The target is the copper chaperone PCu(A)C from Hyphomicrobiales.

Target sequence: MVHAFVAPTEKVGSDIPLHLTVMNRAAEADALVRFRCPFANFSERVTVDKGGEGPPSKRPVQTIAVKAAGETALTPEGMHVMLLQTRQPLVAGERFSCSASFRKAGAMEVPVEVRAAN

Starting minibinder sequence: SLKQIERSSKRPGKTLKKAAKKKGYSVKKVEKKVLKIIKKKGLDPKKGKKAFKEARKLAKREGKDYYEAMFMIFAKDPKLADVLQDAMDDVRQ

Structure prediction before any mutation:
């Protein structure tokens, strides 16, 4: 099971972080290998590099680990999905059907809500 | 805006370029993979070939890397953007 949202965004063509929580009930760990939303042209799995001077930077990763038998929070502070080049403004209350692919669990629909973070 | 899309295409362009280099794939090999996905999705391969031409023109005109230009061009059509996403993910596997 997954819970997902993005913040409202006015500007078309924006890159925005996805807030995603993955519940993996399986005894084995899994990995997120793909993510797609209709409101963005592309997506990229990234991690945040905080070492060195200057602001934190985002670096692409091939997959994002999902722990066995539990919740994994994929939020902008760590490994997460960036949704690239939004096609439309994103207004609070909108919902979109996106898709995620996991190495073991396969593909699944992910409802993504547009809402402010609490 | 065009500047926002331009900036956002640079990172995925670098990602695909690095992945292709790691696999030893030429630009032509990547283009063939894109065309295979276009056909698999029931889309017209002429749209892909036209987009490759436009990306080459854009790259020359703007002094941009070809893969970055490809992301800029494919972004114009949601179905082609989806194809390019699948191609990038497949090359990275």
């Amino acid at each position: 099971m997954v819970h997902a949202f993005v913040a409202p965004t006015e500007k078309v063509g924006s890159d925005i972080p996805l807030h995603l929580t993955v519940m993996n009930r399986a005894a084995e760990a899994d990995a997120l290998v793909r993510f797609r939303c209709p409101f963005a042209n592309f997506s990229e799995r990234v991690t945040v590099d905080k070492g060195g001077e200057g602001p934190p930077s985002k670096r692409p990763v091939q997959t994002i680990a999902v722990k066995a038998a539990g919740e994994t929070a994929l939020t902008p502070e760590g490994m997460h999905v960036m949704l690239l080049q939004t096609r439309q403004p994103l207004v609070a209350g909108e919902r979109f059907s996106c898709s995620a692919s996991f190495r073991k669990a396969g593909a699944m629909e992910v409802p993504v809500e547009v809402r402010a973070a609490n | 805006s065009l500047k926002q899309i331009e900036r956002s295409s640079k990172r995925p362009g670098k990602t695909l370029k690095k992945a292709a280099k790691k696999k030893g794939y030429s630009v032509k090999k990547v283009e063939k993979k894109v065309l295979k996905i276009i056909k698999k999705k029931g889309l017209d391969p002429k749209k892909g070939k036209k987009a490759f031409k436009e990306a080459r023109k854009l790259a020359k005109r703007e002094g941009k890397d070809y893969y970055e230009a490809m992301f800029m061009i494919f972004a114009k059509d949601p179905k082609l953007a989806d194809v390019l996403q699948d191609a990038m993910d497949d090359v990275r596997q």

Nothing here is measured in a lab: every structure and every outcome is a computed prediction.

The first variant combines F71Y and Q85H. The binder's F71 rests against target F42, while the binder's Q85 lies against target R36 and F42 and hydrogen bonds to the backbone of S43. The pair is likely a large setback, and no reliable bound arrangement emerges. An added hydroxyl may be hard to bury beside F42, or histidine may fail to reproduce glutamine's hydrogen bond; either change could be responsible.

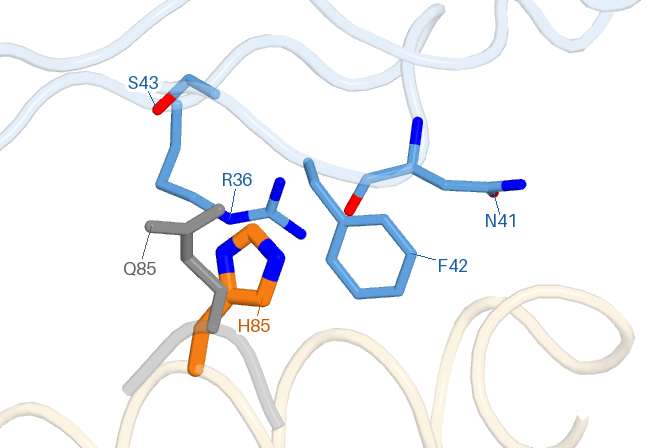
Q85H overlaid on the earlier pose, with the old side chain gray, the new one orange and target R36, N41, F42 and S43 blue. Throughout, dashed lines are the polar contacts of just the one model drawn; a bond that most other predictions lack is treated as absent in the text.

A75D changes an alanine in binder helix 4 that touches target F42 and makes a backbone hydrogen bond to R87. Its predicted effect on binding is a probable impairment. The binder can no longer be placed with confidence, perhaps because a carboxylate is costly to strip of water beside an aromatic ring.

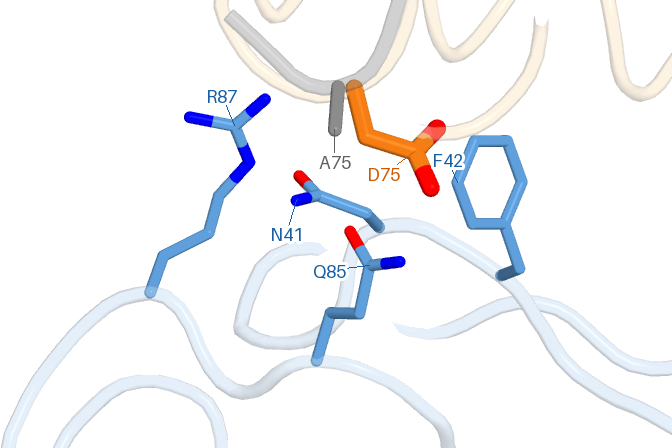
A75D overlaid on the earlier pose, near target N41, F42, Q85 and R87.

A75S changes the same alanine, together with D77P in a binder loop that has no lasting target contact. With the starting design as the baseline, predicted affinity stays about level. S75 still touches target F42, and its backbone bonds to N41 instead of R87, possibly an even trade. Neither change is kept.

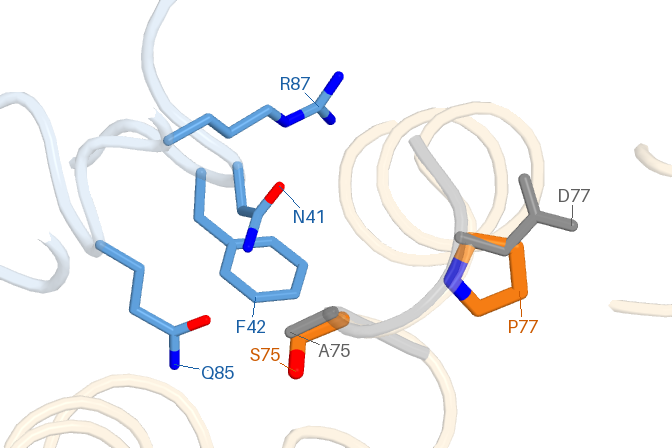
A75S and D77P with target N41, F42, Q85 and R87.

I5K and D86P come next. The binder's I5 grazes target Q85, and D86, in binder helix 5, forms a salt bridge with target R34. Together they are likely a major setback. There is no dependable pose to inspect, but proline removes the charge and cannot donate a helical backbone hydrogen bond, making it a plausible cause. The lysine may also contribute.

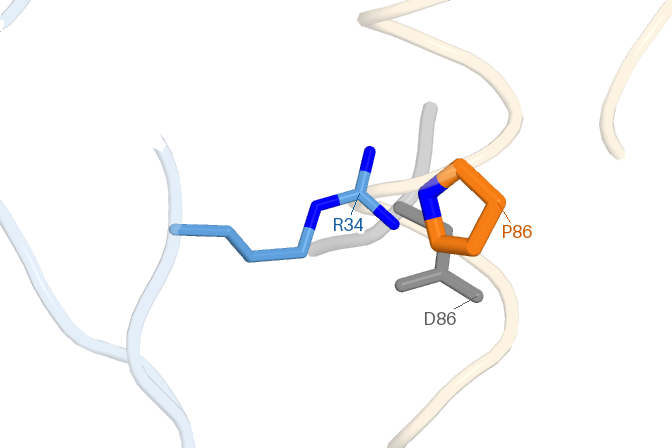
D86P overlaid on the earlier pose, beside target R34.

S1N changes the binder's first residue, which brushes target V12, and A75G removes the methyl group lying against target F42. The prediction is a probable improvement, and this becomes the best design so far. N1 has no stable contact, while the G75 backbone bonds to both target N41 and R87. Binder Q4 and S9 lose their contacts with target G13 and Q85, respectively. Glycine may let the backbone settle into a better bonding position, although its effect is not separated from that of S1N.

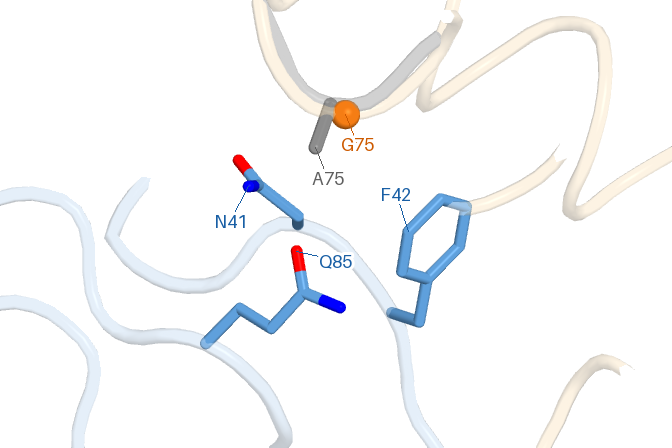
A75G with target N41, F42 and Q85.

R11L replaces the binder arginine that pairs with target E44, and A81L enlarges an alanine tucked against target N41 and F42. Relative to the best design so far, the pair sharply lowers predicted affinity. No trustworthy pose remains. Losing the salt bridge, crowding a close fit, or both could account for this.

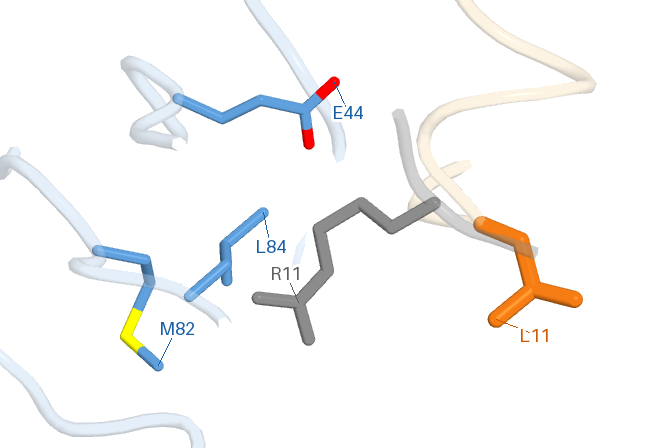
R11L overlaid on the earlier pose, near target E44, M82 and L84.

D86T alone removes a binder aspartate that now forms salt bridges with target R34 and R36. It is likely a large setback. T86 hydrogen bonds to R36, but the binder shifts: its R92 gains a salt bridge with target E44, while its P12, T15 and A81 lose contacts with target L84, E44 and N41, respectively. In this design, the charge seems to help hold the whole binder in position.

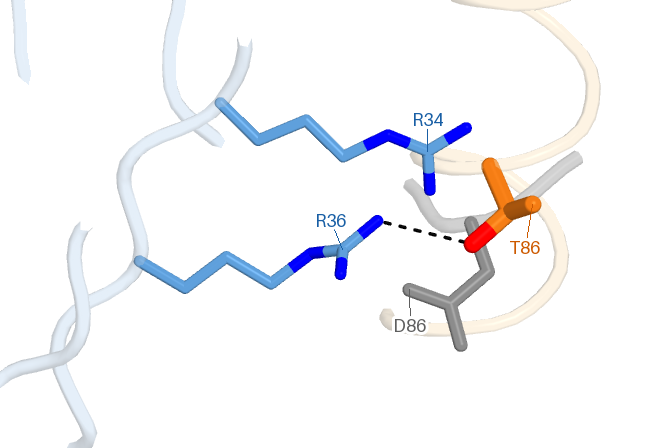
D86T with target R34 and R36.

A81W puts a tryptophan where the binder's alanine meets target N41 and F42. The forecast is a probable impairment, and a severe one. No convincing pose is found, which suggests that helix 5 lies too close to the target here to admit a large ring system.

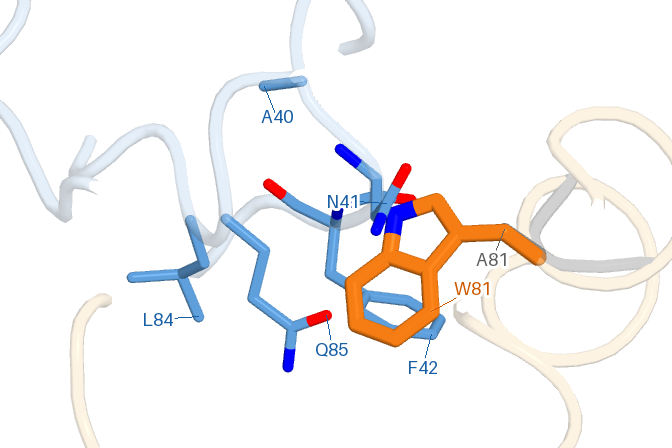
A81W overlaid on the earlier pose, near target A40, N41, F42, L84 and Q85.

G75N replaces the binder glycine bonded to target N41 and R87, and Q93N shortens the binder's last side chain, which skims target Q62. Against the best design so far, computed affinity falls steeply, and the binder's placement becomes uncertain. Disturbed backbone bonding at position 75 is one possibility, but there are no reliable contacts to tell the two changes apart.

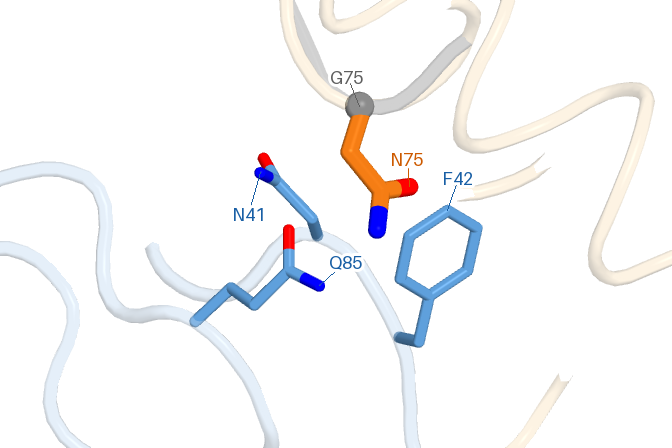
G75N overlaid on the earlier pose, near target N41, F42 and Q85.

R92M changes a binder arginine that hydrogen bonds with target V61 and Q62 and sits near the positive charge of target R45. It is likely an improvement and is carried forward. The pose shifts, with M92 lying against V61 and Q62 and keeping the backbone bond to Q62. Methionine plausibly relieves the charge repulsion while still offering a long, flexible side chain for packing.

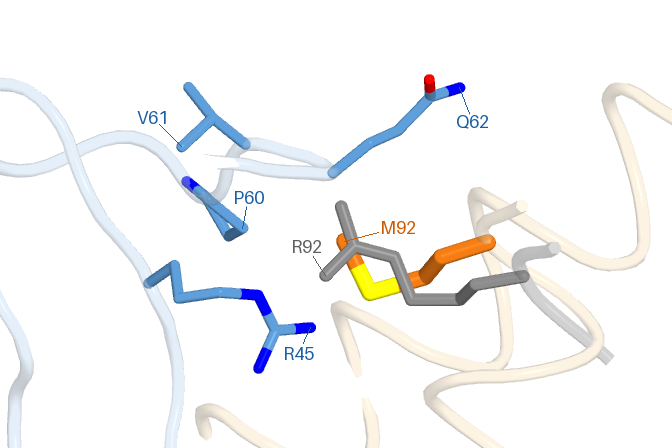
R92M with target R45, P60, V61 and Q62.

G75R arrives with M88Y. The binder's G75 bonds to target N41 and R87, and its M88 lightly touches target S43 and E44. The predicted effect is a probable impairment. R75 lies against target N41 and F42 and hydrogen bonds to target Q85, but the glycine's backbone bonds are gone. Y88 touches and hydrogen bonds to E44, and target R34 trades a salt bridge with binder D82 for one with D90. The new contacts apparently do not repay what is disturbed.

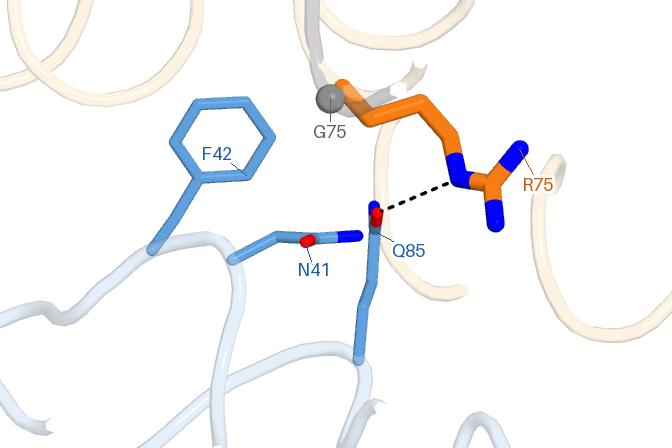
G75R with target N41, F42 and Q85.

P12L changes a proline in binder helix 1 that rests on target L84, and D86T removes the aspartate paired with target R34. With the best design so far as the baseline, the pair raises predicted affinity, and both are kept. L12 reaches target F42 as well as L84, while T86 only grazes R34. Binder I5 and S8 gain contacts with target Q85, and binder D89 settles against R34. Leucine may fill the hydrophobic patch better and regularize the helix. It is the likelier source of the gain, since D86T alone fares badly, though that comparison comes from a design without R92M.

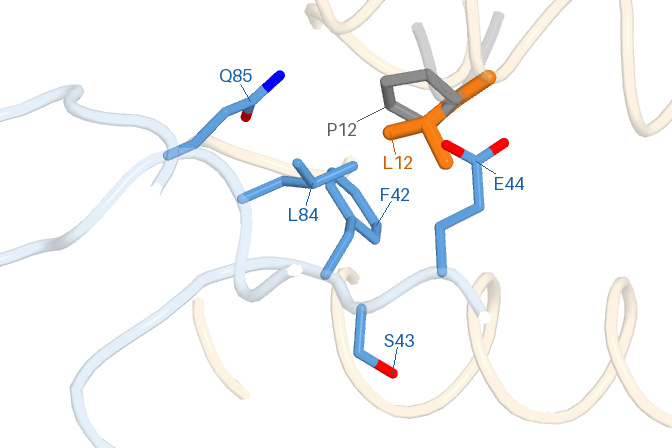
P12L with target F42, S43, E44, L84 and Q85.

Q4S and S8L both alter binder helix 1, where Q4 brushes target G13, S14 and D15, and S8 hydrogen bonds to target Q85. They are likely a major setback. S4 makes no lasting contact, and L8 presses against target L84 and Q85. The S8 hydrogen bond disappears, as do the contacts of binder I5 and S9 with target Q85 and of binder T15 with target E44. The bulkier leucine may wedge the helix away, though Q4S could share the blame.

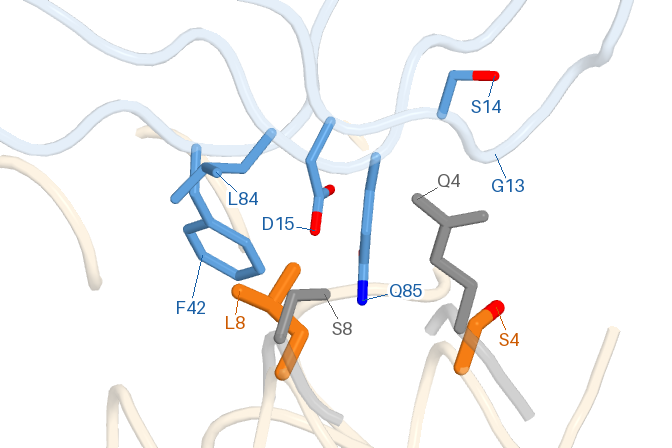
S8L and Q4S with target G13, S14, D15, F42, L84 and Q85.

I38L changes a residue in binder helix 2 with no regular target contact. For predicted binding, it is a probable wash and is not kept. L38 also stays clear of the target, so exchanging these similar side chains presumably matters little.

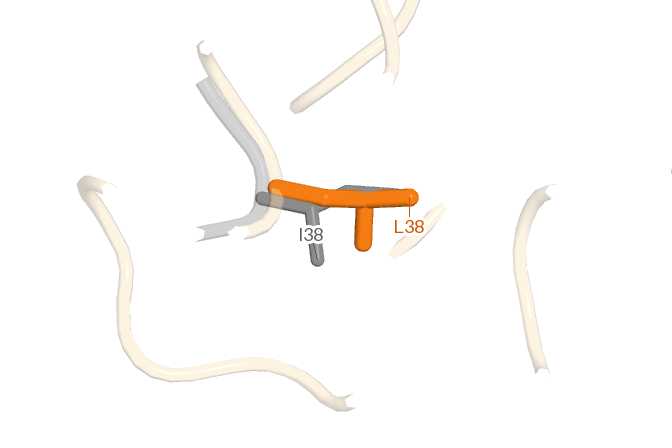
I38L, with no target residue near enough to draw.

N1S restores the binder's original first residue, where asparagine skims target K11 and V12, and G75R again replaces the glycine bonded to target N41 and R87. The pair keeps expected affinity near that of the best design so far, and neither is adopted. S1 makes the same light contacts. R75 rests on target N41 and F42 without the backbone bonds, and binder A81 loses touch with N41. Position 75 can evidently hold a large residue in this setting, so size alone does not explain its preferences.

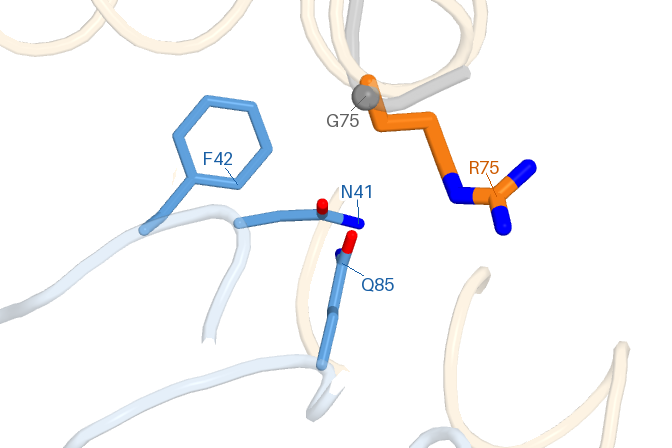
G75R beside target N41, F42 and Q85.

F71L and A81Q change two binder residues that touch target F42, with A81 also meeting N41. The combination is likely a large setback. Both new side chains still reach F42, and Q81 adds a hydrogen bond to N41. Helix 1 gains contacts too, but binder G75 and P78 lose their hold on target R87, and binder Q85 stops packing against target S43. Crowding at position 81 would fit the leucine and tryptophan variants, although losing the aromatic ring at 71 may also matter.

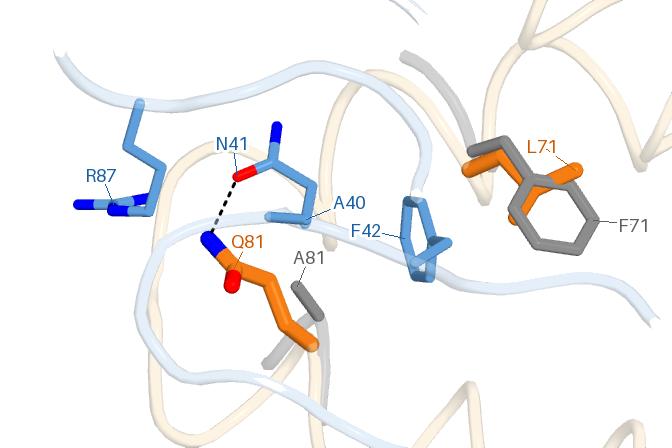
A81Q and F71L with target A40, N41, F42 and R87.

K47E and A87L, in binder helices 3 and 5, replace residues that have no persistent target contact. The prediction is a probable wash, and neither is kept. The new side chains also stay off the target. Binder T86 and D89 gain polar contacts with target R36, while binder D82 stops packing against it and G75 loses its bond to target R87. These rearrangements may simply cancel.

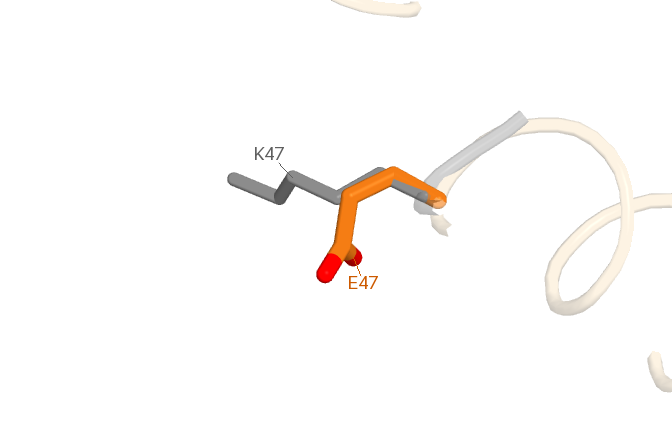
K47E, with no target residue close enough to show.

M88Y alone replaces a binder methionine that now just brushes target S43. Compared with the best design so far, it leaves predicted affinity about unchanged and is not adopted. Y88 hydrogen bonds to target E44, and binder M92 gains packing against target Q62. The new bond may do little more than replace one that E44 could make with water.

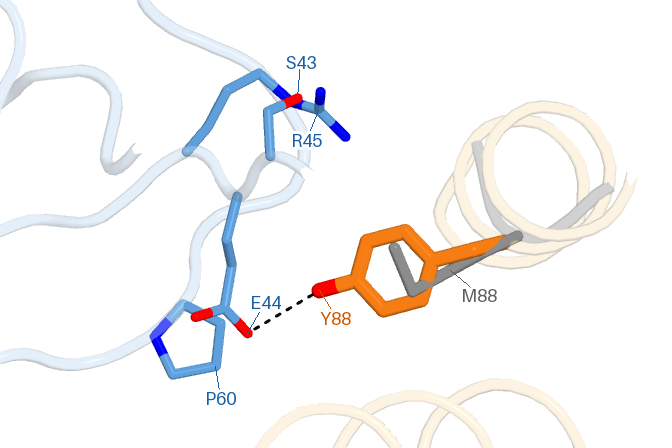
M88Y with target S43, E44, R45 and P60.

The best design overall carries S1N, P12L, A75G, D86T and R92M. It is predicted to bind far better than the start, with a confidently modelled interface.

Final sequence: NLKQIERSSKRLGKTLKKAAKKKGYSVKKVEKKVLKIIKKKGLDPKKGKKAFKEARKLAKREGKDYYEAMFMIFGKDPKLADVLQTAMDDVMQ

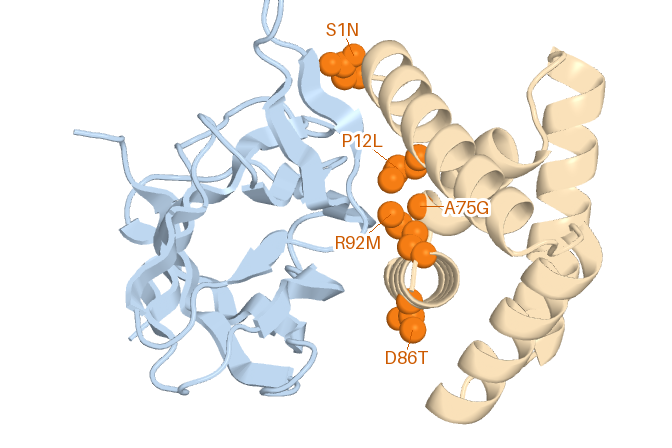
The final complex, with the target pale blue, the binder pale orange and the side chains that differ from the start as orange spheres.

The predictions favor a binder that surrounds target F42 with close, mostly hydrophobic packing, supplied here by binder L12, F71, A81, L84 and Q85. Leucine at 12 also covers target L84, and glutamine at 85 bonds to the backbone of target S43. Position 81 appears to need a small side chain, since every variant that enlarges it fares far worse. At 75, the favored design has glycine bonding through its backbone to target N41 and R87. Serine, and in one setting arginine, seem tolerated there, while variants with aspartate or asparagine fare poorly.

Around this center, the predictions favor matching polar groups. Small serines at binder positions 8 and 9 bond to target Q85, and binder R11 and T15 engage target E44. The target's R34, R36 and R45 suit an acidic face on helix 5, provided by D82, D89 and D90, with neutral methionine preferred to arginine at 92. Threonine at 86 is accepted only in the design that also has L12 and M92.

The clearest things to avoid, by these predictions, are bulk at binder position 81, aspartate at 75 and positive charge at 92. Paired changes also cast doubt on proline at 86, leucine at 8 and replacing binder R11, F71 or Q85. An added contact is not enough to predict a gain, especially when it displaces existing ones.